Interviewer: What surface does this nanobody cover on bacterial large ribosomal subunit protein uL23?

Designer: A largely hydrophobic patch where a helix meets strands and loops from near both ends of the chain. All structures and binding outcomes here are computed, not measured.

Interviewer: The target sequence is: MSTIYDVLRRPLITEKTNYQAGKLHQYVFEVADDATRTLVKDAVEKIFNVTVLRVNLINVPAKQSRRGRSRRVVVTREGYKKAIVTLAPEDSIPLFEGV

The starting binder, numbered sequentially rather than by an antibody scheme, is: QVQLVESGGGLVQAGGSLRLSCAASGLTSSLRIMAWFRRAPGKEREFVAAIILIFGITYYADSVKGRFTISRDHAKNTVSLQMNSLRPEDTAVYYCAATNRMIYLYRVKPEDMDYWGQGTRVTVSA

Folding the sequences together gives this model.
Amino acid sequence: MSTIYDVLRRPLITEKTNYQAGKLHQYVFEVADDATRTLVKDAVEKIFNVTVLRVNLINVPAKQSRRGRSRRVVVTREGYKKAIVTLAPEDSIPLFEGV
Amino acid sequence: QVQLVESGGGLVQAGGSLRLSCAASGLTSSLRIMAWFRRAPGKEREFVAAIILIFGITYYADSVKGRFTISRDHAKNTVSLQMNSLRPEDTAVYYCAATNRMIYLYRVKPEDMDYWGQGTRVTVSA
Repeated sequence: MSTIYDVLRRPLITEKTNYQAGKLHQYVFEVADDATRTLVKDAVEKIFNVTVLRVNLINVPAKQSRRGRSRRVVVTREGYKKAIVTLAPEDSIPLFEGV
Repeated sequence: QVQLVESGGGLVQAGGSLRLSCAASGLTSSLRIMAWFRRAPGKEREFVAAIILIFGITYYADSVKGRFTISRDHAKNTVSLQMNSLRPEDTAVYYCAATNRMIYLYRVKPEDMDYWGQGTRVTVSA
């Protein structure tokens, strides 16, 4: 079971998520499969000393393809859960490059 | 209260390698970033490398990128700096530092650090 100290796996840093952080006060993380909105909110607030207004959780499904003559299904990327965390306007998380 | 103790400094010829270690003790669960700085004789303290402890994300000064590697040992609250292809200009006292605050790694300054070790001397001879 995840705790506030291990529910956040890593920040997701892409061109889109940098825009979200810089313009929308939205910060995107990969989170543990058993993450809840409340656990993610508590973790982000405690770790970064910020106020969280909202958390949205998204289950990103595994990618699959068929390989070989038997058309066997092979997972090419495992599924994961991501969280979009919206902060109060006065707060920021200094992991994302704001442009 | 956190205490930082460096080890691993010494004398090495140019082209050689050294591994520095920094052990953290005390209230270490509040630490967010650990970093290495260095001070060459007659110069100000300059940033070398940093790591965000929870995520393992690293950042390096341009002068050491590709030659130095910062890493952490999850179980022991220890951060290491592997220094390869050493040059005479790497000669300095190396300091371990840490902070409880999350800050952008590309803008880490000495003033951002809450805790400092006493330093370990590295001398690189020609």

Where do they meet?

Designer: In the binder's CDR1, R32 contacts target I47. In CDR2, I54 also meets I47, F55 nestles among several target residues, and I57 rests on target P11. In CDR3, M102 and Y104 cover the area around target P94.

Interviewer: Take S29D/I54Y/M102V. Binder S29 has no steady contact, I54 touches target I47, and M102 touches target F48, P94 and L95. What consequence does this have for binding?

Designer: Predicted binding becomes stronger, and all three mutations carry forward. Y54 hydrogen-bonds to the backbone of target I4, D6, V7 and L8 and lies against Y5, L8 and I47. Binder V102 keeps methionine's partners, while D29 finds none. Tyrosine's reach and hydroxyl plausibly help, though its contribution isn't isolated.

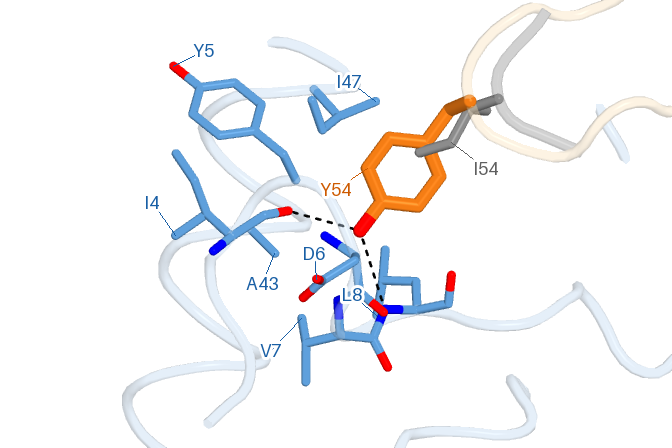
I54Y, with the old side chain gray, the new one orange, and target residues including I4, L8 and I47 blue. These views use one predicted model apiece and draw its polar contacts as dashes; a bond that most other predictions lack is treated as absent in the text.

Interviewer: Y54T/Y104Q replaces that tyrosine and the one resting on target P94. Can it be regarded as beneficial?

Designer: No, it is predicted to be highly detrimental, with no reliable binding arrangement. Threonine has a hydroxyl but is probably too short to reach the target's loop, and a second ring is lost alongside.

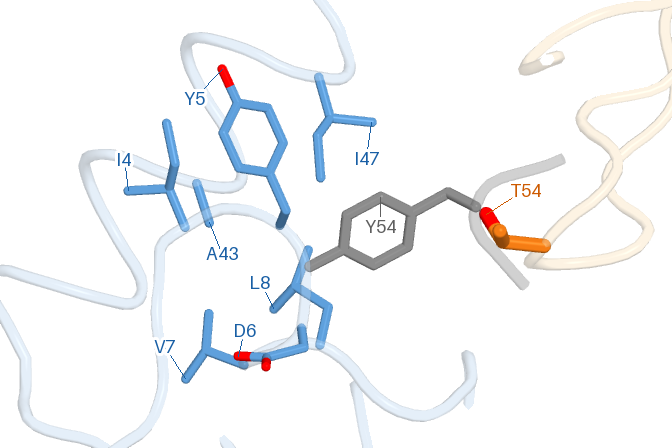
Y54T beside target I4 through L8, A43 and I47.

Interviewer: Binder R32 leans on target I47 and hydrogen-bonds to its backbone. Would R32Q/Y54V, which also removes the loop-binding tyrosine, compromise the hold?

Designer: Yes, severely, in the prediction. The binder cannot be placed confidently. Shortening both side chains may loosen the helix and loop contacts together.

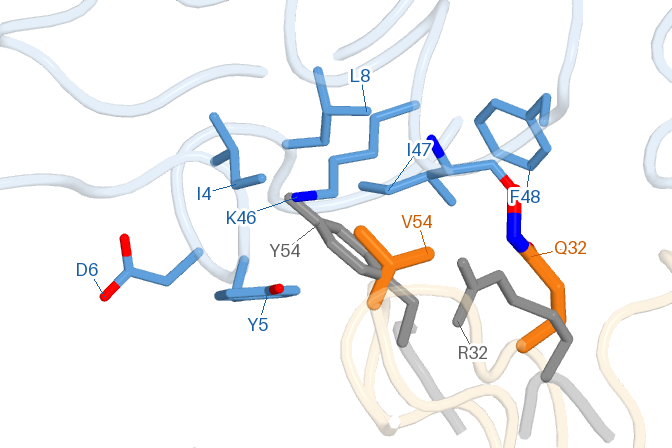
R32Q/Y54V with target residues including Y5, L8, K46 and I47.

Interviewer: L31I/D112T changes two binder residues without steady target contacts. If built, would it beat the best design so far?

Designer: Most likely, yes. It is predicted to bind better, and both mutations stay. Neither new residue steadily touches the target. Binder Y104 gains contact with target L95, but the contacts don't explain how.

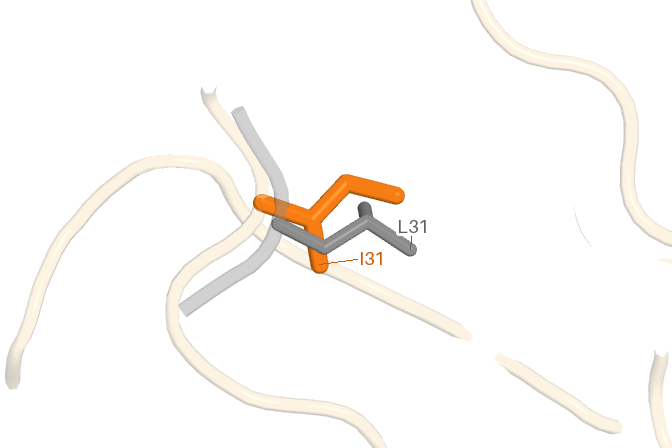
L31I, with no target residue close enough to draw.

Interviewer: Binder N100 has no steady partner, V102 now touches target F48, and Y104 touches target P94, L95 and F96. True or false: N100G/V102M/Y104R weakens binding.

Designer: True, predicted binding weakens. M102 touches target F48 and L95. R104 hydrogen-bonds to the backbone of target L95 and E97 but lies only against L95. Those bonds may not repay the lost ring, and glycine may loosen CDR3.

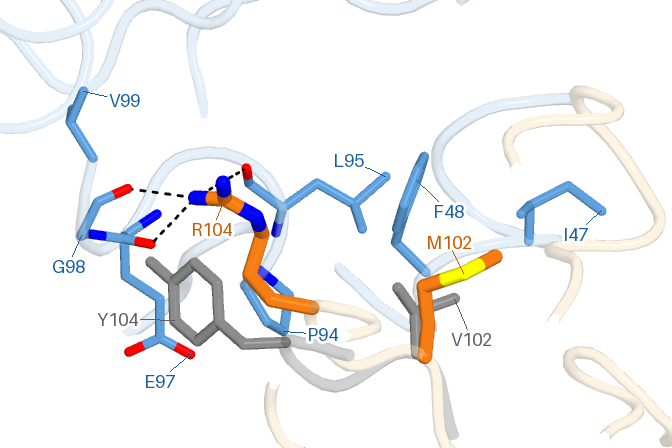
V102M/Y104R with target residues including F48, P94, L95 and E97.

Interviewer: What does Y54I/V102L/Y104R do to binding? The old residues hold the target's N-terminal loop, F48, and P94 through F96, respectively.

Designer: Modelled binding becomes much weaker. I54 keeps only target I47, L102 touches target F48, P94 and L95, and R104 bonds to the target's F96 backbone. Binder R32 also loses its bond to target K46 and its packing against I47. Losing both tyrosines probably outweighs anything leucine adds.

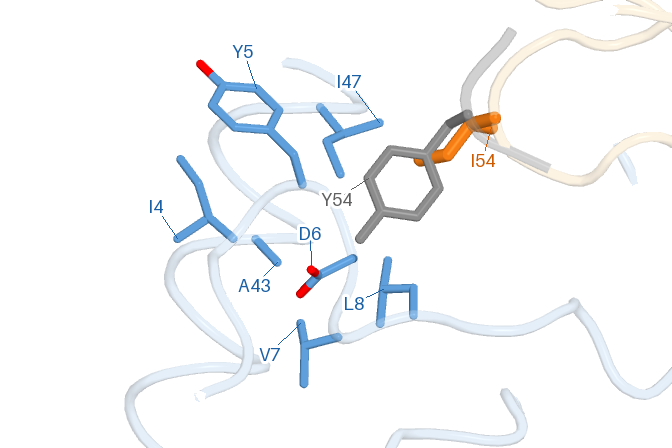
Y54I beside target I4 through L8, A43 and I47.

Interviewer: Binder R32 bonds to the backbone of target K46 and I47, while V102 and Y104 cover target F48 and P94 through F96. Is R32K/V102M/Y104D beneficial?

Designer: No, it is predicted to be very detrimental. K32 touches target I47 without those bonds, M102 touches target F48, and D104 only target F96. Binder Y54 loses its bond to target D6. Lysine has fewer hydrogen-bonding options than arginine, and aspartate probably suits this hydrophobic stretch poorly.

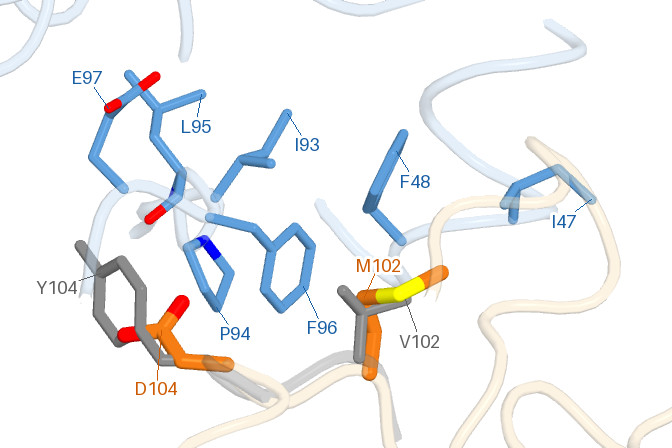
V102M/Y104D with target I47, F48 and I93 through E97.

Interviewer: Neither T99 nor P110 in the binder's CDR3 steadily contacts the target. Would T99L/P110V compromise the hold?

Designer: Unlikely; the hold is predicted to tighten, making this the best design so far. Neither replacement makes steady contact, but binder D29 gains a hydrogen bond to target Y5. An indirect effect on loop positioning is possible.

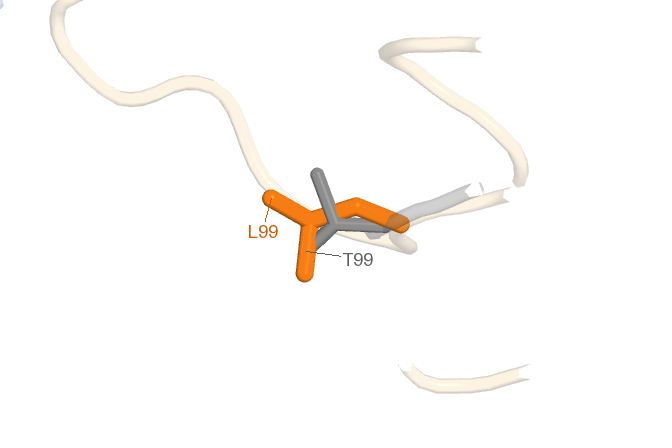
T99L, with no target residue near enough to show.

Interviewer: Binder Y54 holds the target's N-terminal loop, and F55 sits among target L8, R9, R10, P11, F29, F48 and L95. Y104 now touches target P94, L95 and E97, hydrogen-bonding to the last. Would Y54S/F55I/Y104G beat the best design so far?

Designer: Probably not; it is predicted to fall far short, without a dependable placement. Removing three rings presumably strips away much of the contact surface.

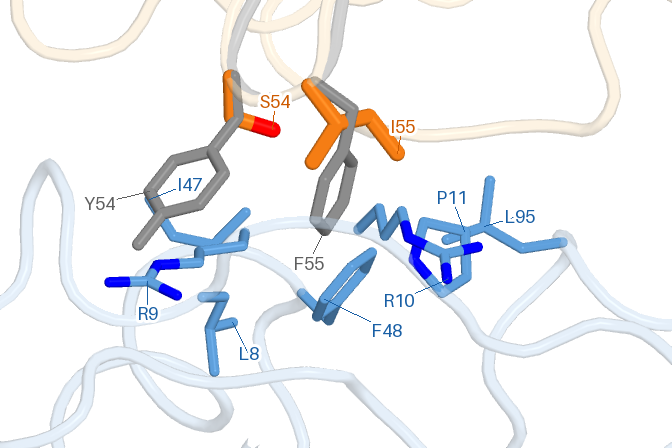
Y54S/F55I laid onto the earlier design's pose, with target residues including L8, P11, I47 and F48.

Interviewer: Y54I/V102M restores two starting residues where the binder holds the target's N-terminal loop and its F48 and P94. True or false: binding weakens.

Designer: True, as modelled. M102 keeps valine's partners, but I54 touches only target I47, and binder D29 loses its bond to target Y5. That suggests position 54 matters more, without proving it.

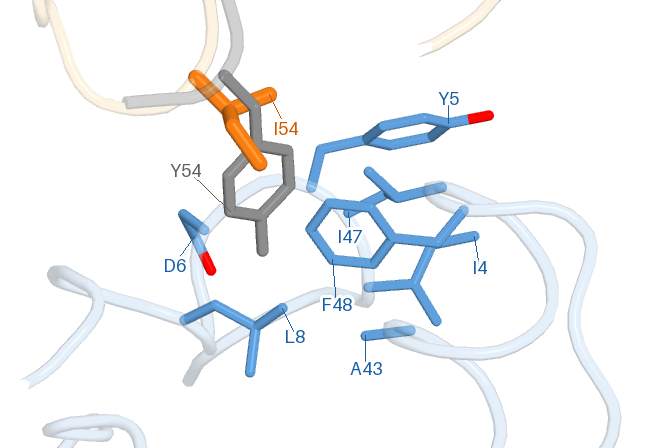
Y54I with target residues including I4, Y5, L8 and I47.

Interviewer: Binder D29 bonds to target Y5 and forms a salt bridge with target K46, while F55 fills the pocket by target P11. What consequence does D29E/F55Y have?

Designer: Predicted binding becomes far weaker, and no trustworthy arrangement emerges. Both mutations look conservative, but the pocket may not accommodate a hydroxyl, or glutamate's extra length may misalign the polar contacts.

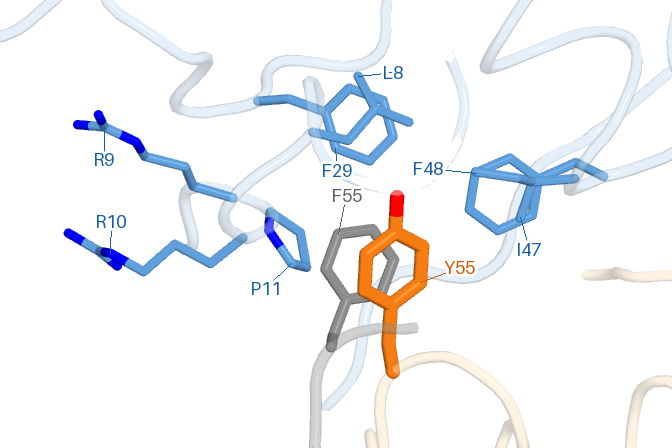
F55Y with target L8 through P11, F29, I47 and F48.

Interviewer: D29S/F55G/Y104E changes those same two residues, plus the tyrosine against target P94, L95 and E97. Can it be considered beneficial?

Designer: No, the computed effect is strongly detrimental, leaving the binder's position uncertain. Glycine would empty the pocket, serine cannot form the salt bridge, and glutamate might repel target E97.

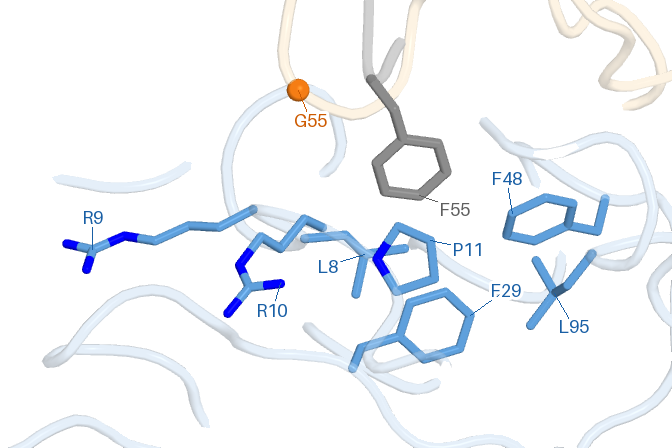
F55G with target L8 through P11, F29, F48 and L95.

Interviewer: Would Y54V/F55I/V102Y compromise the hold? The old residues contact the target's N-terminal loop, its pocket, and its F48 and P94, respectively.

Designer: Yes, the predicted loss is large, with no convincing fit. Smaller branched side chains probably cannot replace the CDR2 rings, and tyrosine at 102 may crowd its neighbours.

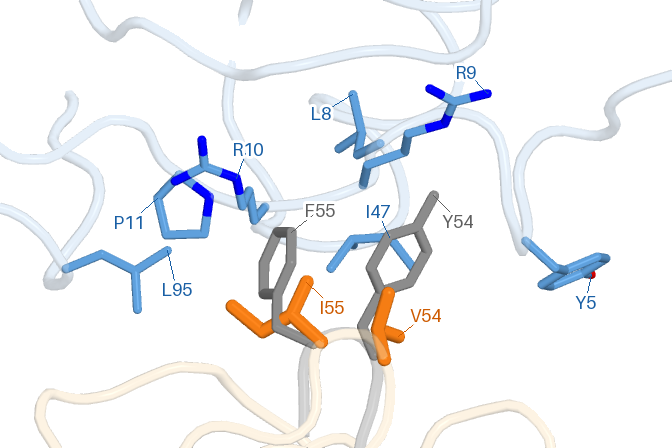
Y54V/F55I laid onto the earlier design's pose, with target residues including Y5, L8, P11 and I47.

Interviewer: Y54I/Y104G changes the tyrosines contacting the loops near either end of the target. If built, would it outdo the best design so far?

Designer: Probably not; it is expected to fall far short. I54 touches only target I47, G104 just grazes target P94, and binder D29 loses its bond to target Y5. The setback exceeds that of Y54I/V102M, suggesting Y104 contributes too.

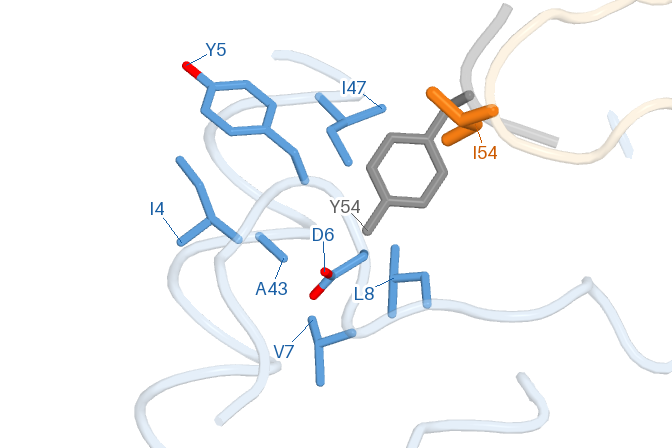
Y54I near target I4 through L8, A43 and I47.

Interviewer: D29Y/F55M replaces the binder's partner for target Y5 and K46, along with its pocket-filling ring. True or false: it makes a weaker binder.

Designer: True, a much weaker one by prediction, with its placement unresolved. Methionine is hydrophobic but may not fill the space as a flat ring does, and tyrosine lacks aspartate's charge.

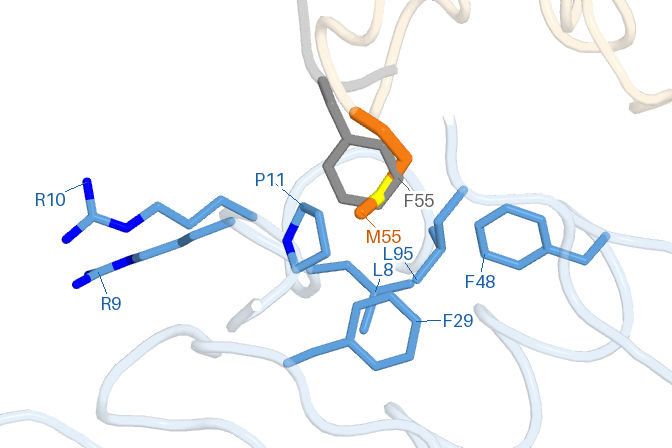
F55M among target L8 through P11, F29, F48 and L95.

Interviewer: How does Y54I/Y104H affect binding? Binder Y54 bonds to the target's N-terminal loop, and Y104 meets target P94, L95 and E97.

Designer: Predicted binding becomes far weaker. I54 again keeps only target I47, and binder D29 loses its bond to target Y5. H104 lies against target P94, L95 and F96 and bonds to the P94 backbone, but no longer to E97. Histidine seems an incomplete substitute, at least alongside Y54I.

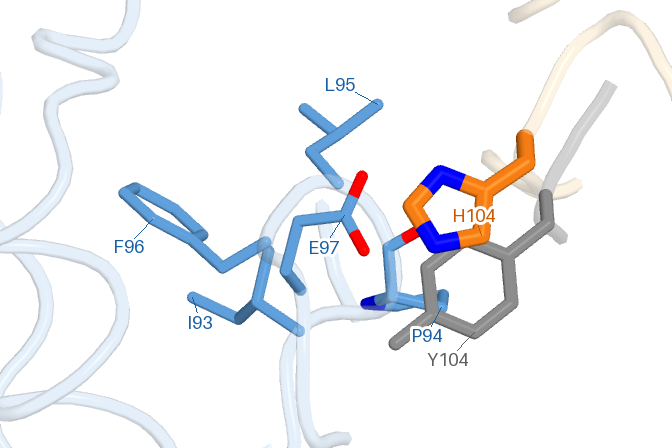
Y104H beside target I93 through E97.

Interviewer: Which design is best overall?

Designer: The one carrying S29D/L31I/I54Y/T99L/M102V/P110V/D112T. It is predicted to bind far better than the start, with a confidently modelled interface.

Its sequence is: QVQLVESGGGLVQAGGSLRLSCAASGLTDSIRIMAWFRRAPGKEREFVAAIILYFGITYYADSVKGRFTISRDHAKNTVSLQMNSLRPEDTAVYYCAALNRVIYLYRVKVETMDYWGQGTRVTVSA

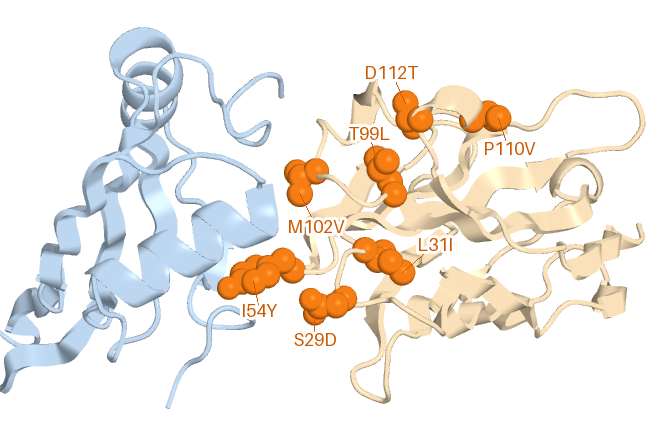
The final complex, with the target pale blue, the binder pale orange, and side chains differing from the start as orange spheres.

Interviewer: What does this target want from a binder?

Designer: The predictions favor three aromatic anchors: tyrosine at 54 to reach the backbone of the target's N-terminal loop, phenylalanine at 55 for the pocket, and tyrosine at 104 against target P94, L95 and E97. Around them, they favor arginine at 32 bonding to the helix backbone, aspartate at 29 pairing with target Y5 and K46, and hydrophobic support from binder I57 and V102. Positions without direct contact can help too.

Mutations always come in groups here, so individual roles remain inferences. Still, the predictions argue against shrinking the anchors, adding a hydroxyl at 55, putting a charge at 104 or giving up arginine at 32.